User: The target is a Gammaproteobacteria protein annotated as polyketide cyclase / dehydrase and lipid transport.

Target sequence: MEQPDVKVETDISAKPSKVWSIISNFSKWNVWHANSVRVVTSEGLPQKLYTQMAGVSVWFNLRKVKTIDEQYLEWTGSFPFTEVLLNGTRKFTLTEVSENSCKLTQEETFGGLLSFLFKSKLSTKYQIRYQLHNEKIKALAELKI

Starting minibinder: DDDDFEKELAEALKDLVDAVMNKVVKDLKEDADDMDPEEIEELKEQIESQKKFWQKLIEEMEEDDEDQ

Predicted starting complex, target first:
């Protein structure tokens, strides 16, 4: 079994369906995502992710999108033109623990011809970032509204 | 000598990235007649942003010992 380069897990005292409603609401990702972000969808599926890096606008193409409602979201993201050099496969997994609790797992595996040079640096940076995302999703999901 | 190797590696990576980005620019110029001016400008901005991203990533590789 292949180990991901980034893996963070967070226990959430909320229904899987409520956590999923936050993750699958792509128009509101800026509420919990650490960077300024805008997800562009087509027919309900994410296609591009726009964000700011070092004060400049970039976007990533999102490919190989897979979803299982209330359980799973996966995609492979990369800069346009240079996916072969560096890409990332990002996964969100919801595991039901009880009727009113679940575990949210975010994973990423870096690929591409140059990924071996930057895996350690990218893994450290994104471990911290994705844990922050999980904590914000947890806070939103555990709100009593 | 580890210092010399890291510097040589970083310089080689900068050269590789420059070569790849120059090829992307060349290919984009060949396709420009098929594209809207706004699309061309967005891609130019993305190319410049990618160059900055790669530069920063390579610089962080050179600074491995400072996070402590």
């Amino acid at each position: 079994m292949e180990q991901p380069d980034v893996k963070v897990e967070t226990d959430i005292s909320a229904k899987p369906s409520k956590v999923w409603s936050i993750i699958s609401n792509f128009s509101k990702w800026n509420v919990w995502h650490a960077n300024s972000v805008r997800v562009v969808t087509s027919e309900g599926l994410p296609q591009k992710l726009y964000t700011q890096m070092a004060g400049v606008s970039v976007w990533f193409n999102l490919r190989k999108v897979k979803t299982i409602d209330e359980q799973y979201l996966e995609w492979t993201g990369s800069f346009p033109f240079t996916e072969v050099l560096l890409n990332g496969t990002r996964k969100f997994t919801l595991t039901e623990v009880s009727e009113n609790s679940c575990k949210l797992t975010q994973e990423e595996t870096f690929g591409g011809l140059l990924s071996f040079l930057f895996k350690s640096k990218l893994s450290t940076k994104y471990q911290i970032r994705y844990q922050l995302h999980n904590e914000k999703i947890k806070a939103l999901a555990e709100l009593k509204i | 000598d580890d210092d010399d190797f890291e510097k040589e590696l970083a310089e080689a990576l900068k050269d590789l990235v420059d070569a790849v980005m120059n090829k992307v620019v060349k290919d984009l110029k060949e396709d420009a007649d098929d594209m809207d001016p706004e699309e061309i400008e967005e891609l130019k901005e993305q190319i410049e942003s990618q160059k900055k991203f790669w530069q920063k990533l390579i610089e962080e590789m050179e600074e491995d010992d400072e996070d402590q």

Expert: Every structure and outcome here is a prediction, with no binding measurements behind it.

User: What does the binder substitution L43M do?

Expert: Leu43, in the binder's second helix, rests against target Trp59 and Phe81. The substitution is predicted to be neutral, so the starting design remains the baseline. Methionine keeps only Phe81, and binder Asp64 loses its salt bridge to target Lys121, apparently at little cost.

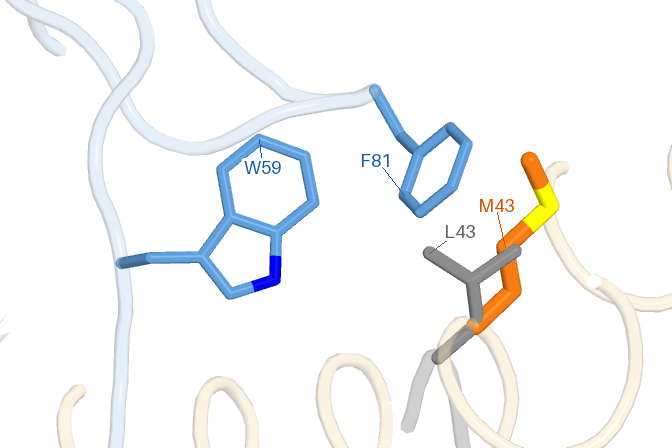
L43M beside target Trp59 and Phe81, with the old side chain gray, the new one orange and target residues blue. These views use one predicted model apiece and draw its polar contacts as dashes; only those that persist from model to model count as bonds in the text.

User: What about F53L+E60L?

Expert: Binder Phe53 touches target Met53 and Phe79, and Glu60 lies against target Lys121. Predicted affinity holds steady, and the baseline stays. Leu53 keeps both partners and adds target Val56, suggesting that a nonaromatic hydrophobic residue can serve here. Leu60 makes no lasting contact.

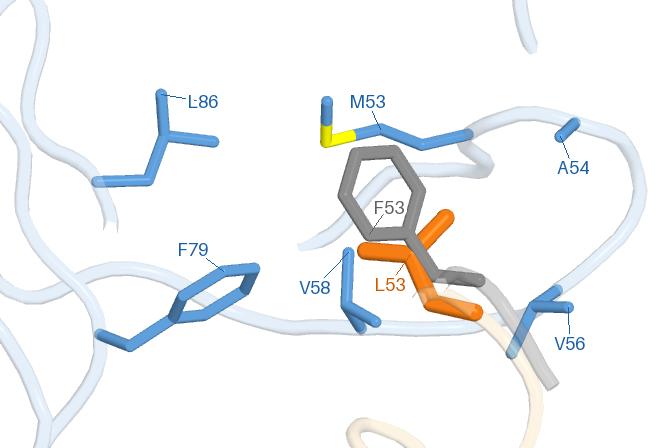
F53L with target Met53, Ala54, Val56, Val58, Phe79 and Leu86.

User: And S49K?

Expert: Binder Ser49 sits against Val56 on a target strand. The variant underperforms in silico and is dropped. No reliable bound arrangement emerges, so contacts cannot explain it; perhaps a long, charged side chain fits poorly beside the strand.

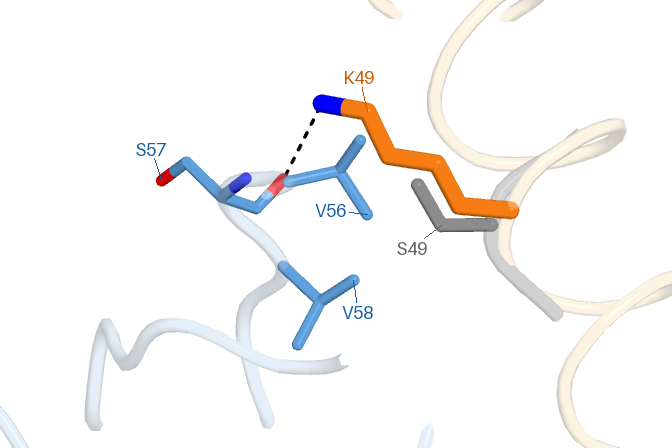
S49K with target Val56, Ser57 and Val58.

User: How does D15R+L43M fare?

Expert: Asp15, in the binder's first helix, has no stable target partner, while Leu43 meets target Trp59 and Phe81. The pair is predicted to be neutral and is not kept. Met43 again touches only Phe81, and Arg15 stays out of the interface, which probably explains why the charge reversal is tolerated.

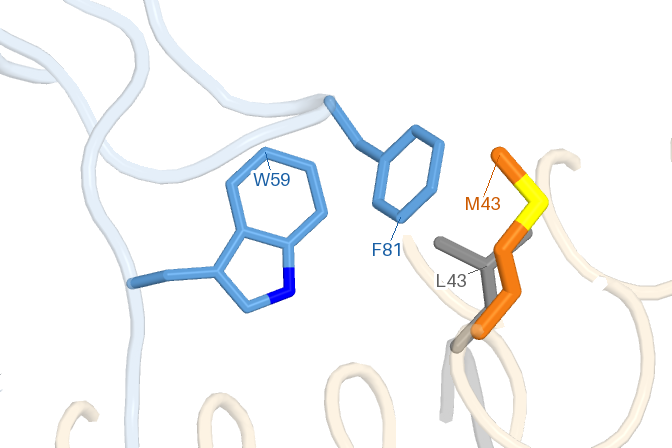
L43M with target Trp59 and Phe81.

User: What happens with L43M+Q50E?

Expert: Binder Leu43 has those same partners. Gln50 touches target Phe79 and hydrogen-bonds to the target's Pro80 backbone and Thr82. Predicted affinity rises, and both substitutions enter the baseline.

Met43 touches target Phe81. Glu50 lies against target Phe79 and Phe81, keeps a bond to Thr82, and hydrogen-bonds to the backbone of both Phe81 and Thr82. Binder Trp54 also gains a bond to Thr82. Since L43M alone is neutral, Glu50 is the likely cause: a carboxylate is well suited to accepting bonds from a loop's backbone NH groups.

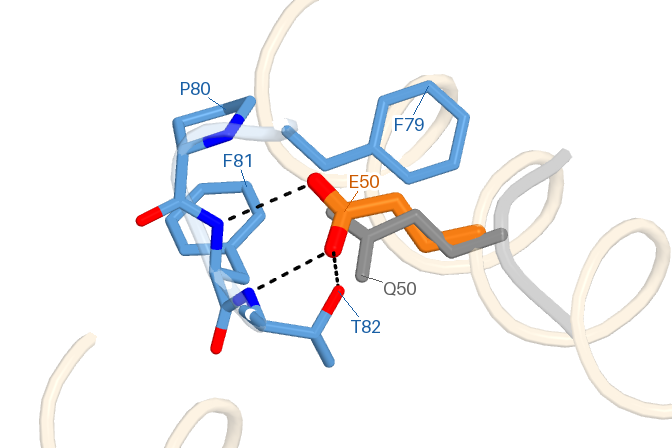
Q50E with target Phe79, Pro80, Phe81 and Thr82.

User: What about D33G+M61F?

Expert: Asp33, in a binder loop, has no regular target contact; Met61, in the second helix, touches target Phe118. This step matches the baseline in silico and is not adopted. Gly33 remains unengaged. Phe61 keeps Phe118 and reaches target Lys121, also hydrogen-bonding to it through its own backbone, so added contacts need not bring a gain.

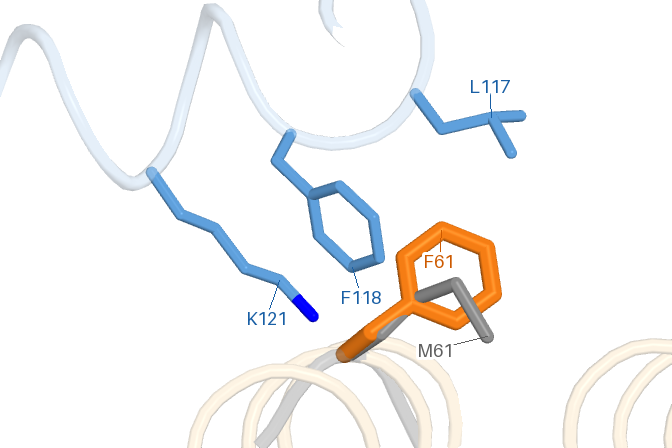
M61F with target Leu117, Phe118 and Lys121.

User: And E50F+M61Q?

Expert: Binder Glu50 bonds to target Phe81 and Thr82, and Met61 meets target Phe118. Predicted affinity falls, leaving the baseline unchanged. The binder shifts, with Phe50 against target Phe79, Phe81, Leu85 and Leu114, and Gln61 just grazing Lys121. Losing either the loop hydrogen bonds or methionine's hydrophobic contact could be responsible.

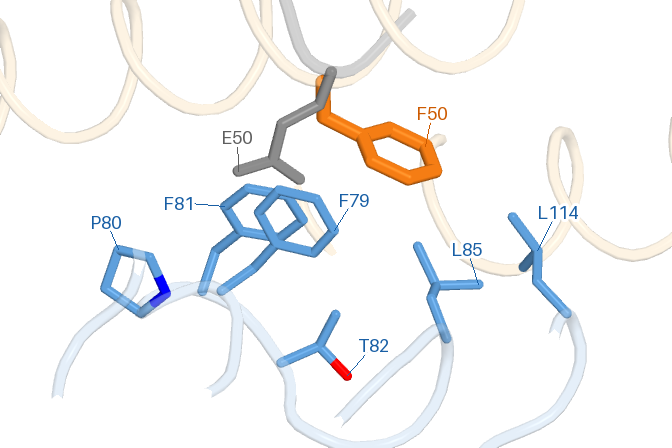
E50F with target Phe79, Pro80, Phe81, Thr82, Leu85 and Leu114.

User: What does L9M+E42D do?

Expert: Binder Leu9 brushes target Leu117, and Glu42 hydrogen-bonds to target Tyr50. The pair is predicted to be deleterious and is discarded. Neither new residue holds a target contact. Aspartate may be too short to reach Tyr50, though the two effects cannot be separated.

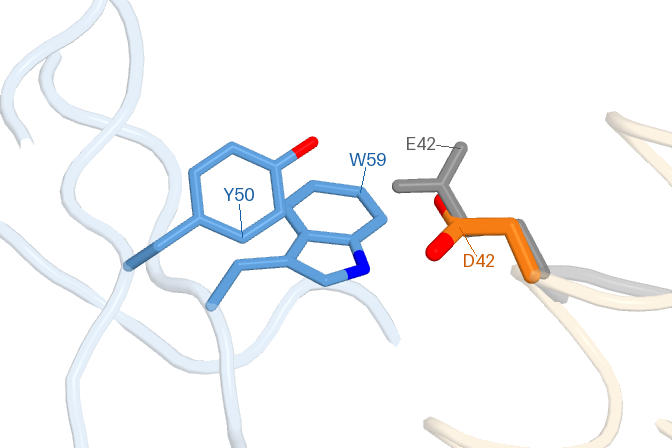
E42D with target Tyr50 and Trp59.

User: How about W54L?

Expert: Binder Trp54 hydrogen-bonds to target Thr82 and nestles among Thr82, Leu85, Leu86, Leu114 and Phe118. Predicted affinity is about the same, so tryptophan stays. Leucine retains contact with the first three, while binder Leu57 gains target Leu122. Such adjustments may offset the lost ring and hydrogen bond.

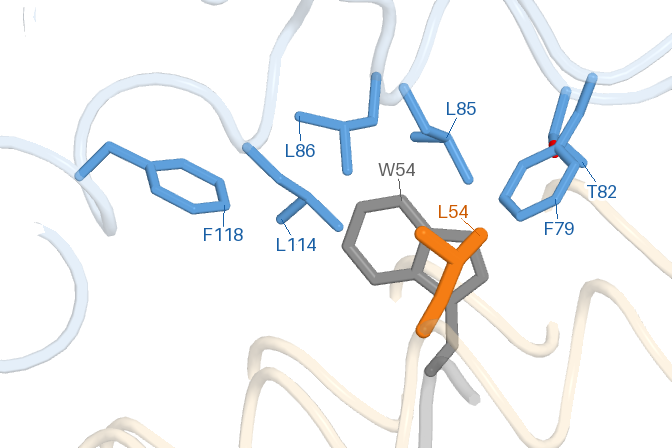
W54L with target Phe79, Thr82, Leu85, Leu86, Leu114 and Phe118.

User: And S49A?

Expert: In this baseline, binder Ser49 hydrogen-bonds to the backbone of target Ser57. Alanine outperforms it in silico and is carried forward. Ala49 lightly touches target Val58, and binder Gln46 gains contact there too. Alanine's preference for helices and lower cost of burial may outweigh the lost bond.

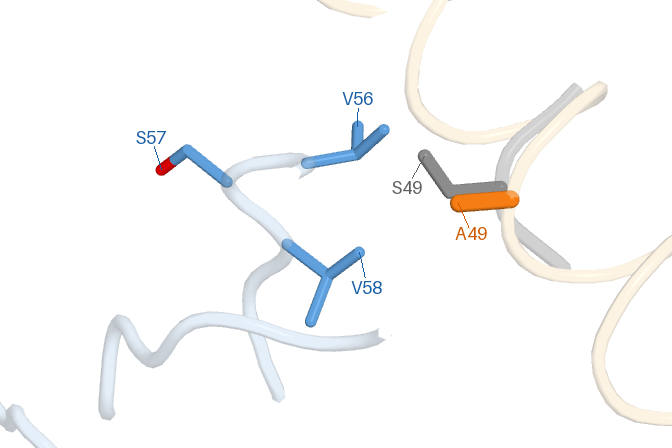
S49A with target Val56, Ser57 and Val58.

User: What comes of L13S+M61F?

Expert: Binder Leu13 contacts target Leu114 and Leu117, and Met61 contacts target Phe118. The step is predicted to be beneficial, and both substitutions join the baseline.

Ser13 keeps Leu114, while Phe61 lies against target Leu117 and Lys121. Along the first helix, binder Leu9 gains target Phe116, and binder Leu16 gains target Leu85 and Leu113. A smaller residue at 13 may let that helix settle differently, but neither substitution is tested alone.

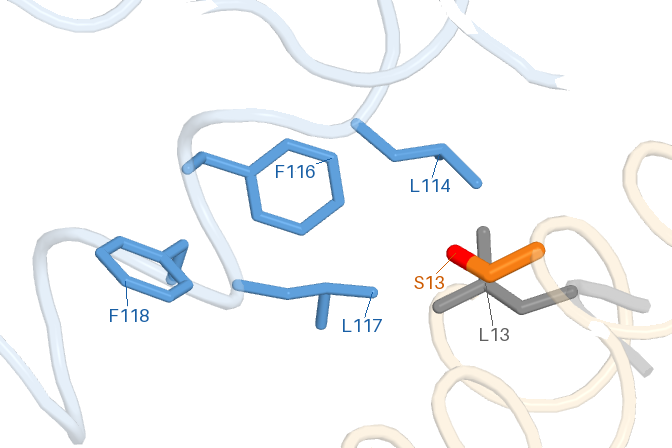
L13S with target Leu114, Phe116, Leu117 and Phe118.

User: What about I47L+W54L?

Expert: Binder Ile47 touches target Phe81; Trp54 bonds to target Thr82 and contacts Leu85, Leu86 and Leu114. This variant underperforms in silico and is set aside. Leu47 keeps Phe81, and Leu54 meets target Phe79, Leu85 and Leu86, but binder positions 13, 16 and 54 all lose Leu114. W54L is neutral on an earlier baseline, so the cost may come from Leu47, the combination or the changed surroundings.

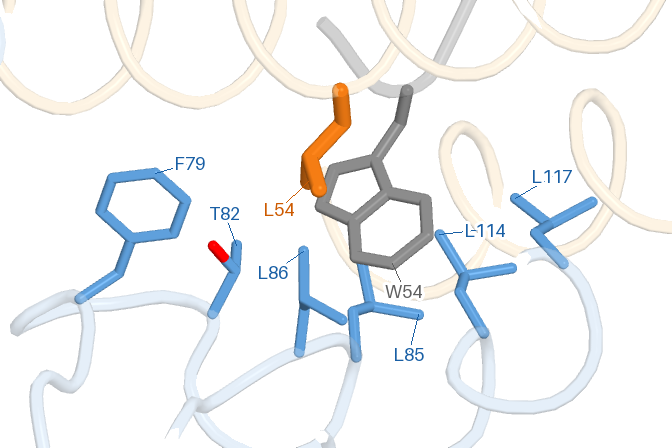
W54L with target Phe79, Thr82, Leu85, Leu86, Leu114 and Leu117.

User: And E50K+F61L?

Expert: Binder Glu50 bonds to target Phe81 and Thr82, and Phe61 touches target Leu117 and Lys121. Predicted affinity falls sharply, and the baseline stands. The binder cannot be placed with confidence. Lysine's inability to accept the loop's hydrogen bonds is a plausible cause, although Leu61 may contribute.

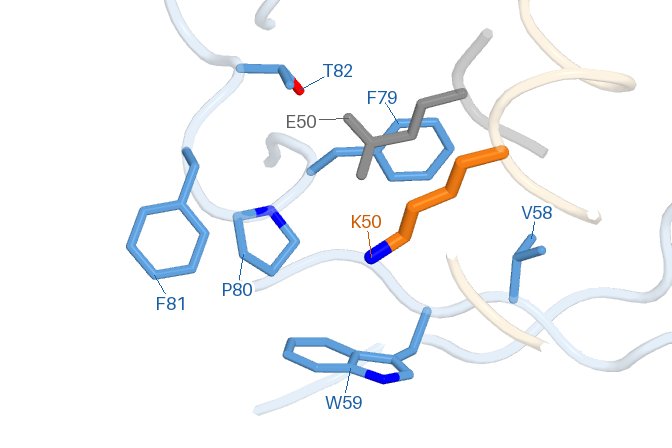
E50K with target Val58, Trp59, Phe79, Pro80, Phe81 and Thr82.

User: How does L9V+E50P fare?

Expert: Binder Leu9 meets target Phe116, while Glu50 holds the same target loop. The pair is predicted to be strongly deleterious and is rejected. There is no dependable complex to inspect. Proline removes the carboxylate and probably disturbs the second helix; valine's share is unknown.

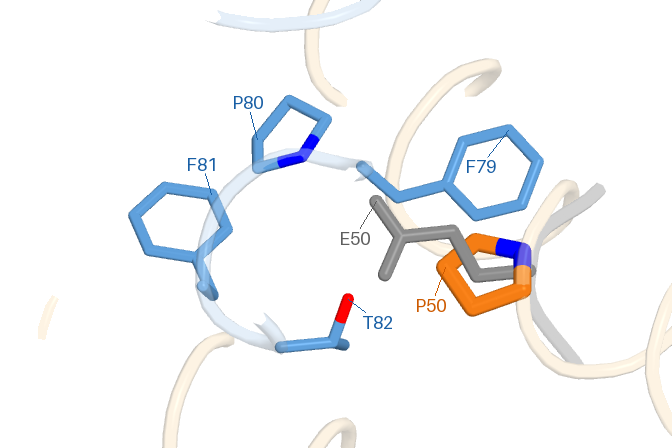
E50P with target Phe79, Pro80, Phe81 and Thr82.

User: What happens with L9I+V20P?

Expert: Binder Leu9 and Val20 touch target Phe116 and Leu85, respectively. Predicted affinity falls, so neither substitution is kept. Ile9 switches to target Leu117, Pro20 only skims target Phe81, Thr82 and Leu85, and binder Leu16 loses Leu85 and Leu113. Proline lacks a backbone NH and may distort the first helix, though Ile9 could also matter.

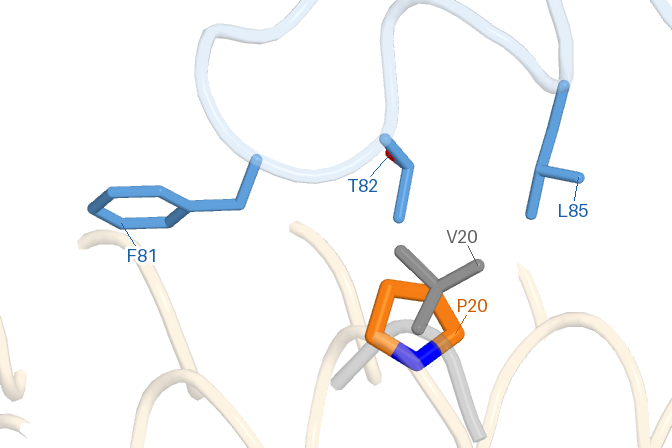
V20P with target Phe81, Thr82 and Leu85.

User: What about V24L+E50Y?

Expert: Binder Val24 touches target Phe81, and Glu50 bonds to Phe81 and Thr82. The variant underperforms in silico by a wide margin and is dropped. Leu24 keeps its partner. Tyr50 contacts target Phe79 and Pro80 but bonds to the Trp59 backbone instead, while binder Gln46 loses Pro80 and Phe81. The missing loop bonds are a likely cause, though Leu24's effect is not isolated.

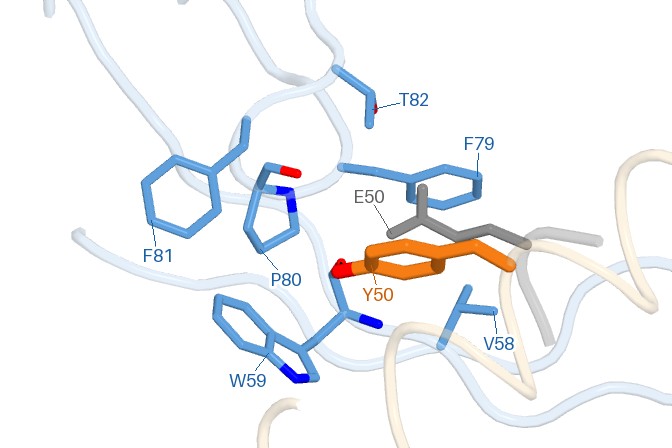
E50Y with target Val58, Trp59, Phe79, Pro80, Phe81 and Thr82.

User: Which design is best overall?

Expert: The one carrying L13S+L43M+S49A+Q50E+M61F, which far outperforms the start in silico and has a confidently predicted interface.

Its sequence: DDDDFEKELAEASKDLVDAVMNKVVKDLKEDADDMDPEEIEEMKEQIEAEKKFWQKLIEEFEEDDEDQ

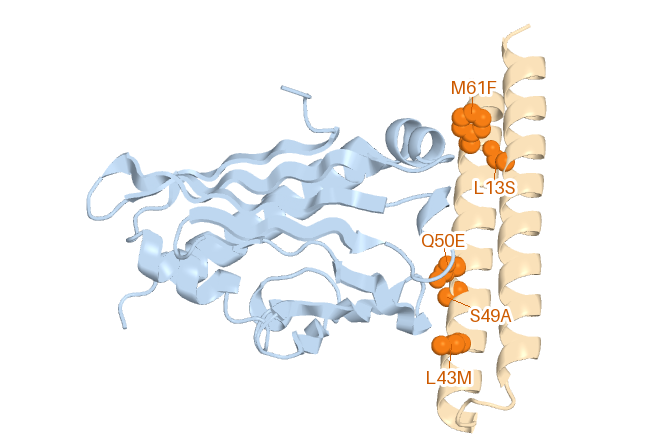
The whole final complex, with the target pale blue, the binder pale orange and side chains that differ from the start as orange spheres.

User: What does this target want from a binder?

Expert: The predictions favor glutamate at binder position 50, hydrogen-bonded to the target loop at Phe81 and Thr82. Every variant replacing it does worse, although each carries a second substitution.

Around it, they favor a largely hydrophobic face. Binder Val24, Met43 and Ile47 surround target Phe81, while binder Leu16, Val20 and Trp54 cover target Leu85. Binder Phe53 meets target Met53 and Phe79, and binder Leu9, Leu57 and Phe61 line the target's helical stretch from Phe116 to Leu122. Binder Gln46 adds a hydrogen bond to the target's Trp59 backbone.

Small residues are favored at two binder positions: alanine at 49, and serine at 13 when paired with Phe61. Position 43 accepts leucine or methionine. The predictions argue against lysine at 49 and, from paired substitutions only, against aromatic residues or lysine at 50, proline within either helix, shortening Glu42, and leucines at both 47 and 54.